The target is a DsrE family protein from the Terrabacteria group.

Target sequence: MKHLVVLWKTSNLTDINELVFPYIYNSKIKKWWDEVEVIIWGDSQRAIYENVVVQNNIKKMMEAGVMFHACKKCAEDLCLIDFLESQNIDVQYTGVLLTERLQSDAKVITF

Starting nanobody, numbered sequentially along the chain: EVQLVESGGGVVQPGGSLRLSCVASRILVRDYQMAWYRQTPGNQRDWLATITRQGGTYYADSVKGRFTVSRDNAKNTVYLQMNSLRPEDTALYYCRDLYYGYWGQGTLVTVSS

This is the structural model for those sequences.
Amino acid sequence: MKHLVVLWKTSNLTDINELVFPYIYNSKIKKWWDEVEVIIWGDSQRAIYENVVVQNNIKKMMEAGVMFHACKKCAEDLCLIDFLESQNIDVQYTGVLLTERLQSDAKVITF
Amino acid sequence: EVQLVESGGGVVQPGGSLRLSCVASRILVRDYQMAWYRQTPGNQRDWLATITRQGGTYYADSVKGRFTVSRDNAKNTVYLQMNSLRPEDTALYYCRDLYYGYWGQGTLVTVSS
């Protein structure tokens, strides 16, 4: 199984809308990867909170089968746990998750 | 080690219904996103439905409106209710935890007249 993991850190909207999200979505829809998984790590969570377009595109990608995990520690520090959960985004401890993926056959890329 | 055991598969006529169960051990289904997939011979496993820790659900377009994922935390079990079944729903059905990535062994669903 070809498994892509995207460690999504950037809060730059141009990069999100023009590079990060197009690659994630096309990777899943065009079957470039069997599994596409996103870890929402750091200030990217603020970009979600502040931008309805970002929120809507995440919903679209989840409904295409892209997996999302928001870093719980990041969400605690930003006070965004309740907001992320209101968007049906899984909020979980991601250190163990990322470590497991880095030690596996999954390919991990950071944006 | 984590085990996921699917059951409830069988043979059903088009238009029929089945309810699949996935009983977990060594993890609690309340703590993780859980998902259902299916696989036909010679193909990749296709994602069907996800249930989040807080109970949010998402579905692939091919099953939306016909399939419902749910969870019973007391029984440590995830369910897939499948209605209005079609011949193209014939497949081996798997549950999966989306954190550790464990798979069950699968349960076969055959839809034929």

All structures and effects below come from a model's predictions and its scoring of the interface, and none was confirmed by experiment.

## Variant 1: R53N and Y99E

Binder R53, in CDR2, hydrogen-bonded to the backbone of target V91. Binder Y99, in CDR3, lay against target Q92 and L97 and hydrogen-bonded to target Y93 and R101. The pair ranked far worse, and the model could not place the nanobody reliably. Exchanging a packed ring for a carboxylate is a plausible cause, though R53N may have contributed.

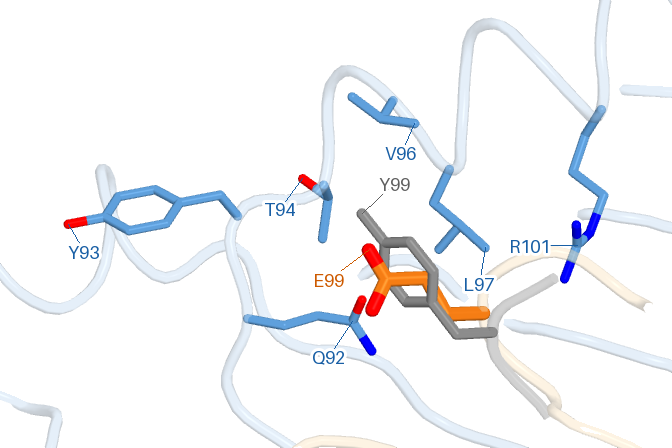
Y99E near target Q92, Y93, L97 and R101, with the old side chain gray, the new one orange and target residues blue. In every panel, a dashed line is a polar contact in that particular model; only those that persist from model to model count as bonds in the text.

## Variant 2: Q33R and Y99H

Y99 changed again, together with Q33 in CDR1, which hydrogen-bonded to the target's F68 backbone and rested on its D90. The predicted loss was large, again without a dependable pose. Histidine may be too short to replace tyrosine, or arginine too long for the glutamine's place.

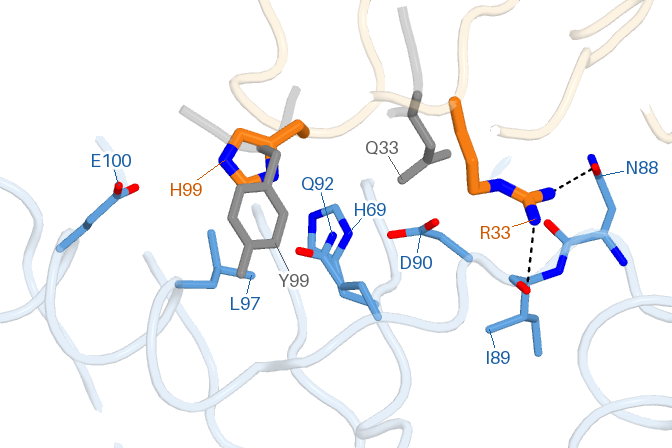
Y99H and Q33R with target H69, D90, Q92 and L97.

## Variant 3: D31V and Y100F

Binder D31, in CDR1, bonded to target Q92 through its main chain, while Y100 in CDR3 only grazed target R101. This variant was far inferior by the score. Yet V31 kept the bond and F100 still brushed the target, so the contacts leave the loss unexplained.

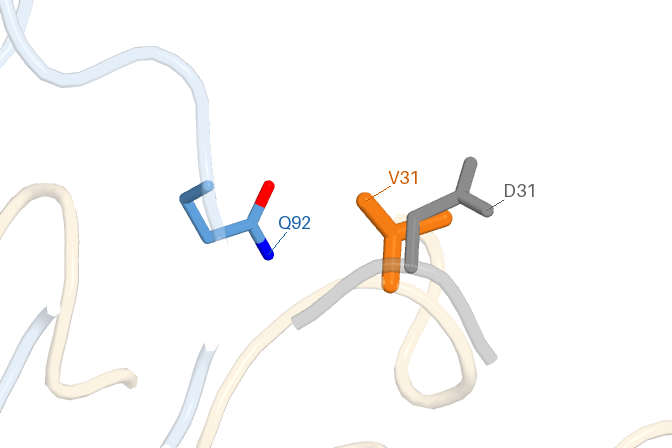
D31V beside target Q92.

## Variant 4: G101L

Binder G101, in CDR3, had no lasting contact with the target. Leucine here was predicted to stabilize the complex, and the variant became the baseline. It packed against target R101, and the main chain of binder L98 gained a hydrogen bond to target H69. Leucine probably covered the aliphatic part of the arginine, and may also have steadied a loop that glycine left flexible.

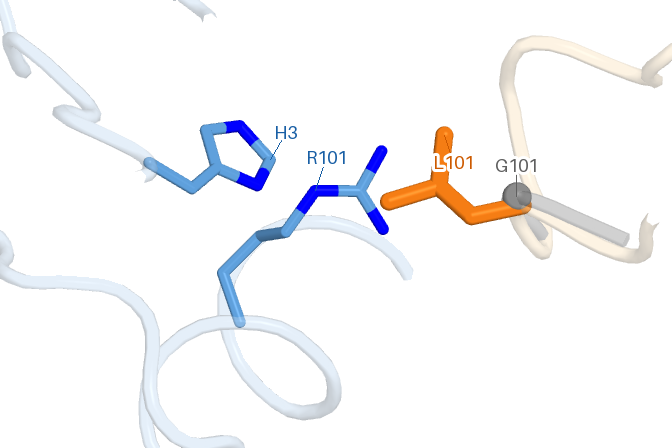
G101L with target H3 and R101.

## Variant 5: L98D and L101V

These two CDR3 leucines packed on the target's M67 and R101, respectively. Replacing both brought a large predicted loss. D98 stayed against M67, but its main chain bonded to target R101 instead of H69. V101 made only glancing contacts, and binder Q33 lost its bond to target F68. A charge against methionine and a shortened neighbor probably weakened the nonpolar packing.

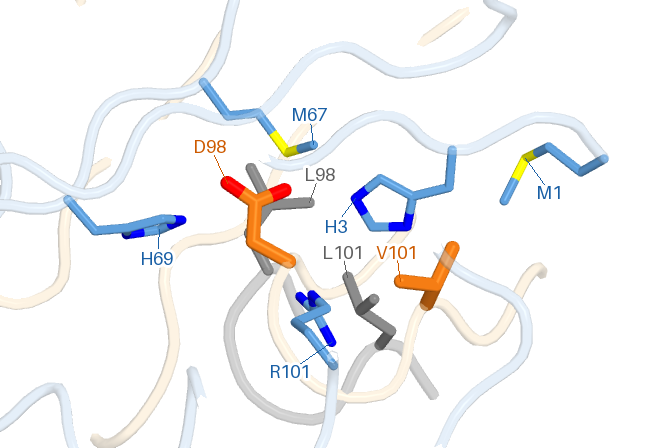
L98D and L101V with target H3, M67, H69 and R101.

## Variant 6: G56L and R96F

Binder G56, in CDR2, skimmed target N88, and R96 in CDR3 formed a salt bridge with target E35. The variant ranked far worse and had no trustworthy pose. Phenylalanine cannot replace that charge pairing, although leucine might also have strained CDR2.

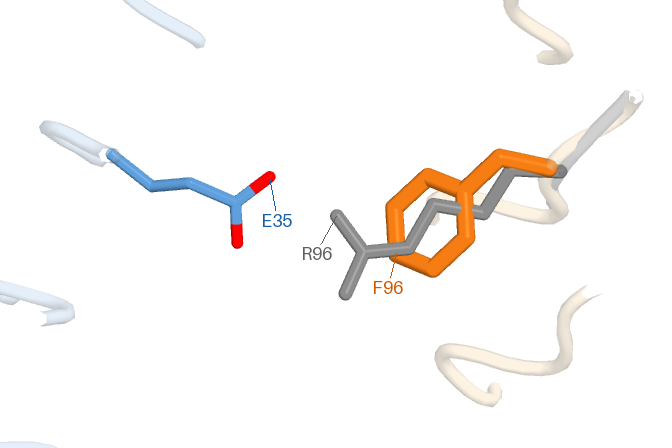
R96F near target E35, with the variant laid onto the earlier design's pose.

## Variant 7: G56D and Y58A

Alongside G56, this variant changed Y58, the CDR2 residue lying on target M62. It was predicted to destabilize the complex severely. D56 packed against target N88, but A58 no longer held any contact. Uncovering the methionine, a good partner for an aromatic ring, may have cost more than the new contact returned.

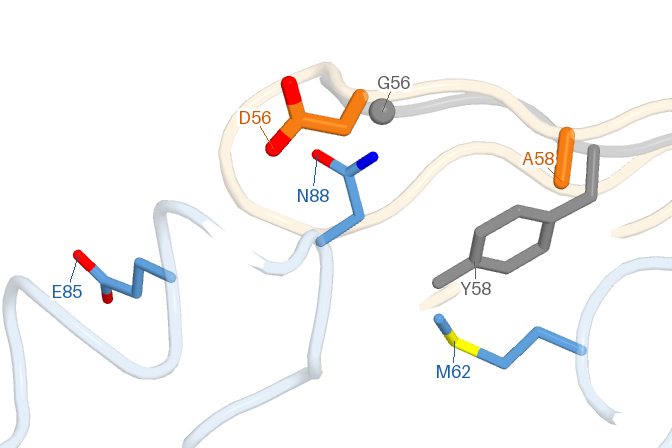
Y58A and G56D with target M62, E85 and N88.

## Variant 8: Q54E and Y58R

In CDR2, Q54 rested on target E85 and Y58 on target M62. The outcome was a clear predicted loss. R58 kept the M62 packing, reached target N88 and the Q87 backbone, and formed a salt bridge with target E63. However, it also approached target K59, while E54 sat beside E85. These like-charge pairings may have outweighed the added contacts.

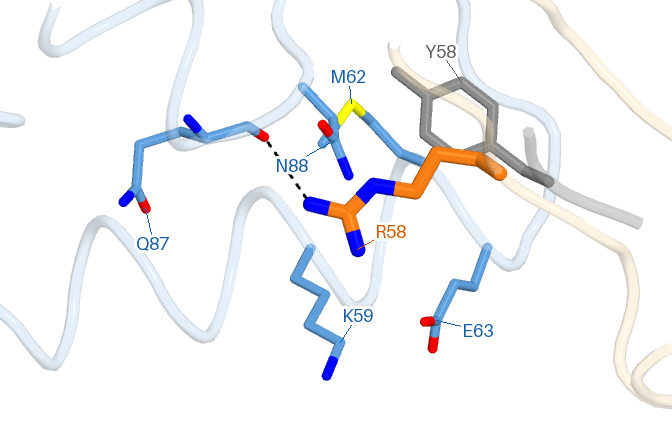
Y58R among target K59, M62, E63, Q87 and N88.

## Variant 9: L28S and D31N

In CDR1, L28 made no persistent target contact, and D31 had its main-chain bond to target Q92. The pair was superior by the score and became the baseline. Neither position changed its contacts, though binder Y99 gained a hydrogen bond to the backbone of target L97. Removing a charge or a nonpolar side chain might have settled the loop, but the contacts give no firm explanation.

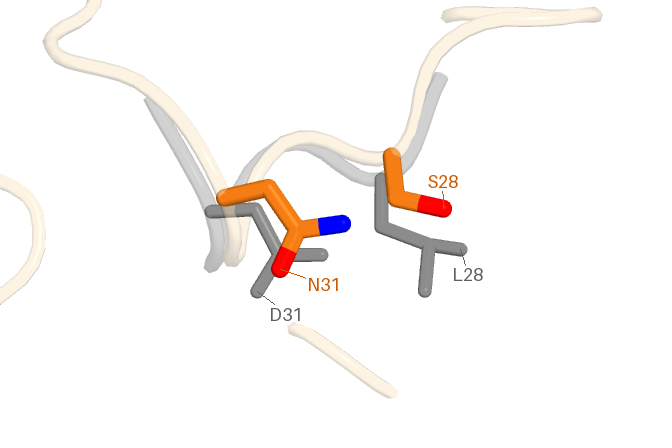
D31N and L28S, with no target residue close enough to be drawn.

## Variant 10: Y32N and Y99L

Binder Y32, in CDR1, lightly touched target Q92, while Y99 packed on target Q92 and L97. This variant ranked worse. L99 retained the L97 packing and its main-chain bond to target R101, but lost Q92 and the bonds to the Y93 and L97 backbones. N32 fell out of contact, and binder N31 lost its bond to Q92. Leucine seemed to supply only part of what tyrosine did, though Y32N may share the blame.

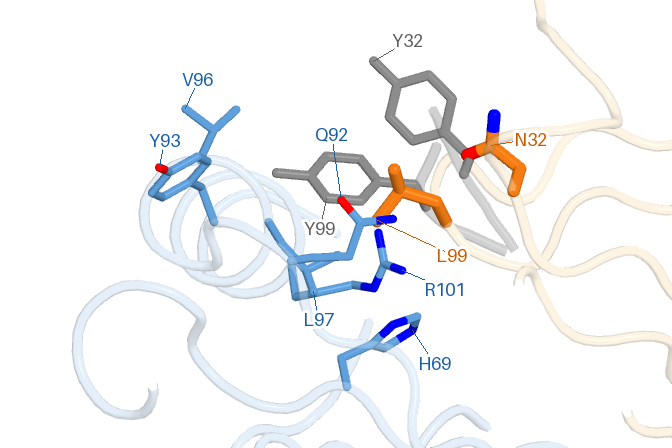
Y99L and Y32N with target Q92, Y93, L97 and R101.

## Variant 11: L98V and Y99T

Binder L98 covered target M67, next to Y99 on target Q92 and L97. A large predicted loss followed. V98 still touched M67, but T99 kept only the main-chain bond to target R101. Binder N31 and Q33 lost their hydrogen bonds, and new contacts elsewhere did not compensate. The short, branched side chains probably could not fill the same space.

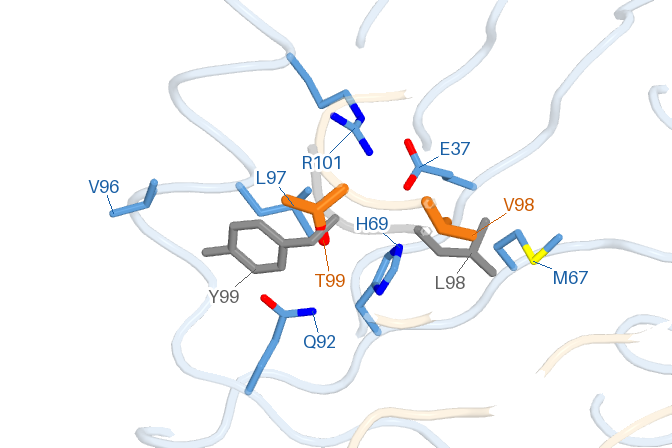
Y99T and L98V with target M67, Q92, L97 and R101.

## Variant 12: T57N and L101Y

Binder T57, in CDR2, had a marginal contact with target N88, and L101 lay on target R101. The score placed this variant far below the baseline. N57 remained marginal, whereas Y101 packed on both H3 and R101 of the target. The contacts show no obvious defect, though the ring may have been too bulky.

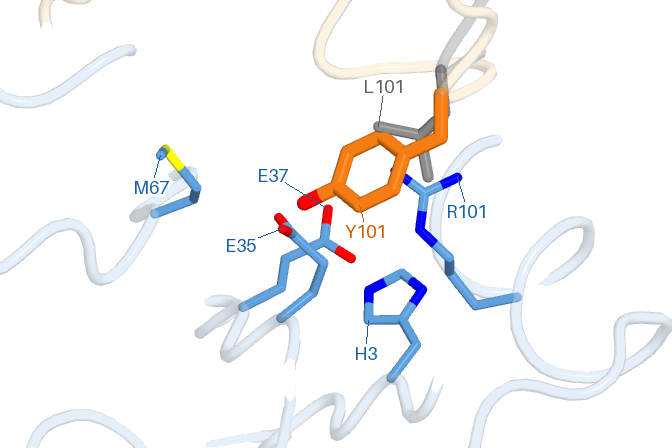
L101Y with target H3, E35, M67 and R101.

## Variant 13: R53W

Binder R53 hydrogen-bonded to target D90 and V91 but sat near the like charge of target K72. Tryptophan left the ranking essentially unchanged and was not carried forward. It kept the main-chain bond to D90 and packed on target K72, V91, Q92 and Y93. Added packing and relief of repulsion perhaps just offset the lost bond to V91.

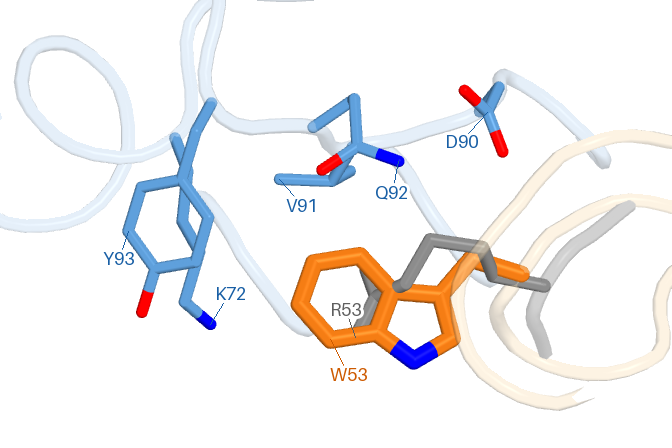
R53W with target K72, D90, V91, Q92 and Y93.

## Variant 14: R53M and Y58E

This pair replaced binder R53, by target D90 and V91, and Y58, on target M62. It was predicted to be strongly destabilizing. The nanobody shifted, and neither new residue kept a steady contact. Since position 53 had tolerated tryptophan, the likelier culprit was a carboxylate facing M62, close to the acidic target E63.

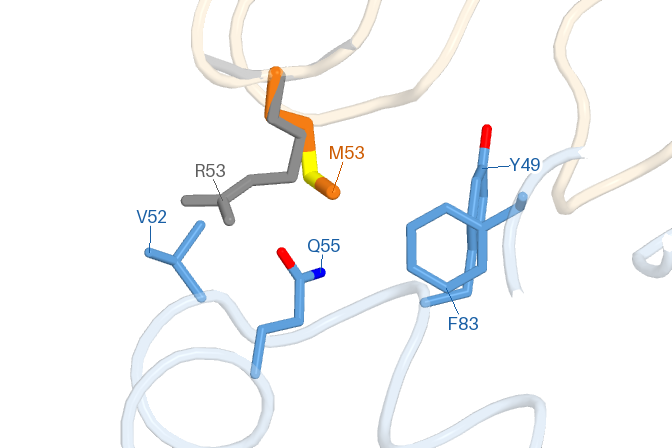
R53M with target Y49, V52, Q55 and F83, the old binder laid onto the new pose.

## Variant 15: N31F and T52R

Binder N31 bonded through its main chain to target Q92, and T52 in CDR2 just reached target N88 and D90. The variant was far inferior by the score, with no reliable pose. Either large side chain could have crowded the target's loop.

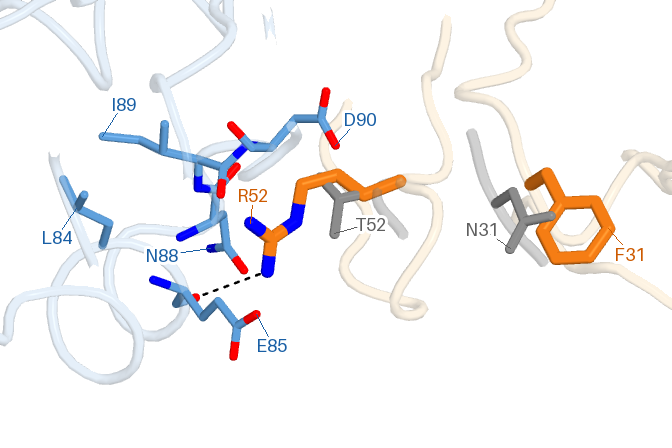
T52R and N31F with target E85, N88, I89 and D90.

## Variant 16: L101W

Binder L101, packed on target R101, was changed alone. Tryptophan ranked far worse. It spread across target M1, H3, E35, M67 and R101, while binder L98 lost its bond to target H69. As with tyrosine, touching more residues did not help, suggesting that a large ring disturbs the seating of CDR3.

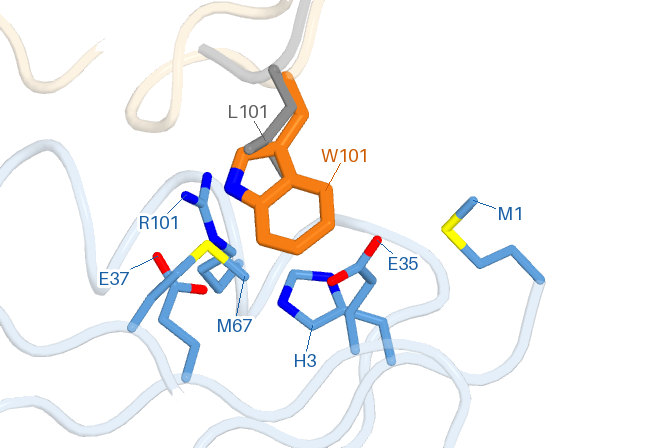
L101W among target M1, H3, E35, M67 and R101.

## Variant 17: R96Y

Binder R96 supplied the salt bridge to target E35. Its replacement alone caused a large predicted loss. Y96 only brushed target H3 and E35, and a hydrogen bond from binder Y37 to E35 did not make up the difference. Together with the R96F variant, this suggested that E35 needs a positive partner.

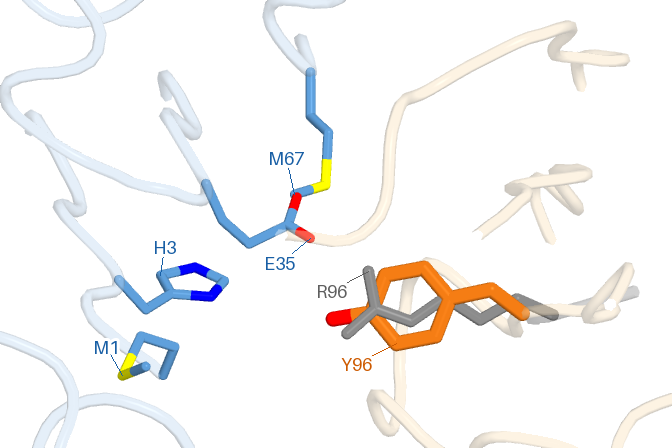
R96Y with target H3, E35 and M67.

## Variant 18: Q54R

Binder Q54 packed on target E85 and hydrogen-bonded to it and to the backbone of target I89. Arginine scored about level with the baseline, which stayed in place. R54 formed a salt bridge with E85 but gave up the I89 bond, apparently an even trade.

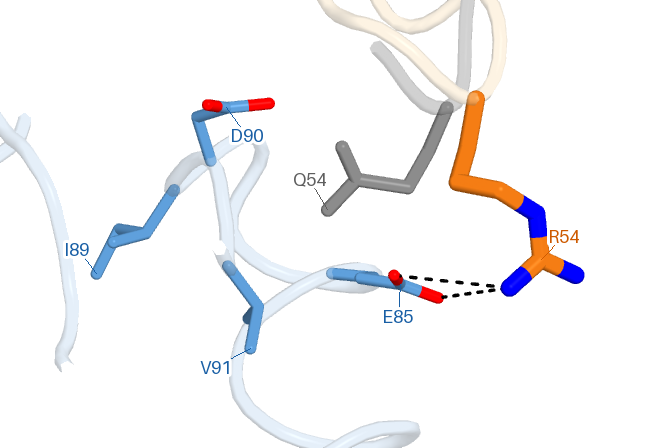
Q54R with target E85, I89 and D90.

## Variant 19: R53T and Q54N

Binder R53 bonded to target D90 and V91 near K72, and Q54 to target E85 and I89. Shortening both gave a predicted gain, and the pair was kept. T53 bonded to D90 through both side chain and main chain, without the K72 repulsion. N54 retained E85, and the main chain of binder T57 bonded to target N88, although the bonds to target V91, I89 and H69 were lost. Smaller polar residues may have let CDR2 fit more closely, but neither mutation was tested alone.

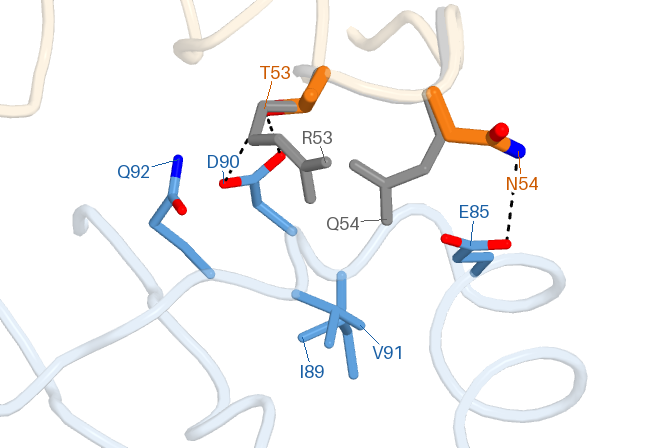
R53T and Q54N with target E85, I89, D90, V91 and Q92.

## What the target wants

The best design was variant 19, carrying L28S, D31N, R53T, Q54N and G101L. It ranked far better than the start, with a confidently predicted interface.

Final sequence: EVQLVESGGGVVQPGGSLRLSCVASRISVRNYQMAWYRQTPGNQRDWLATITTNGGTYYADSVKGRFTVSRDNAKNTVYLQMNSLRPEDTALYYCRDLYYLYWGQGTLVTVSS

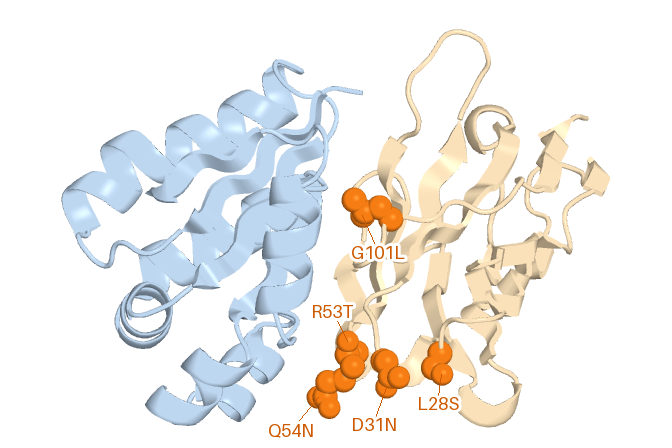
The final complex, with the target pale blue, the binder pale orange and side chains that differ from the start as orange spheres.

In CDR3, the predictions favor arginine at 96 opposite target E35, leucine at 98 on target M67, tyrosine at 99 against target Q92 and L97, and leucine at 101 on target R101. Positions 96 and 101 have the support of single mutations, whereas 98 and 99 were changed only in pairs.

In CDR2, they favor tyrosine at 58 over target M62, and short polar residues at 53 and 54 bonding to target D90 and E85. Binder N31 and Q33 add hydrogen bonds to target Q92 and the F68 backbone. Framework Q44, W47 and K64 contact target D34, G65 and E63, but were never varied.

The predictions argue against aromatic rings at binder 96 or 101 and, less directly, against shrinking Y58 or Y99 or placing acids against the target's methionines or E85. A side chain that fit its site generally fared better than one that simply touched more of the target.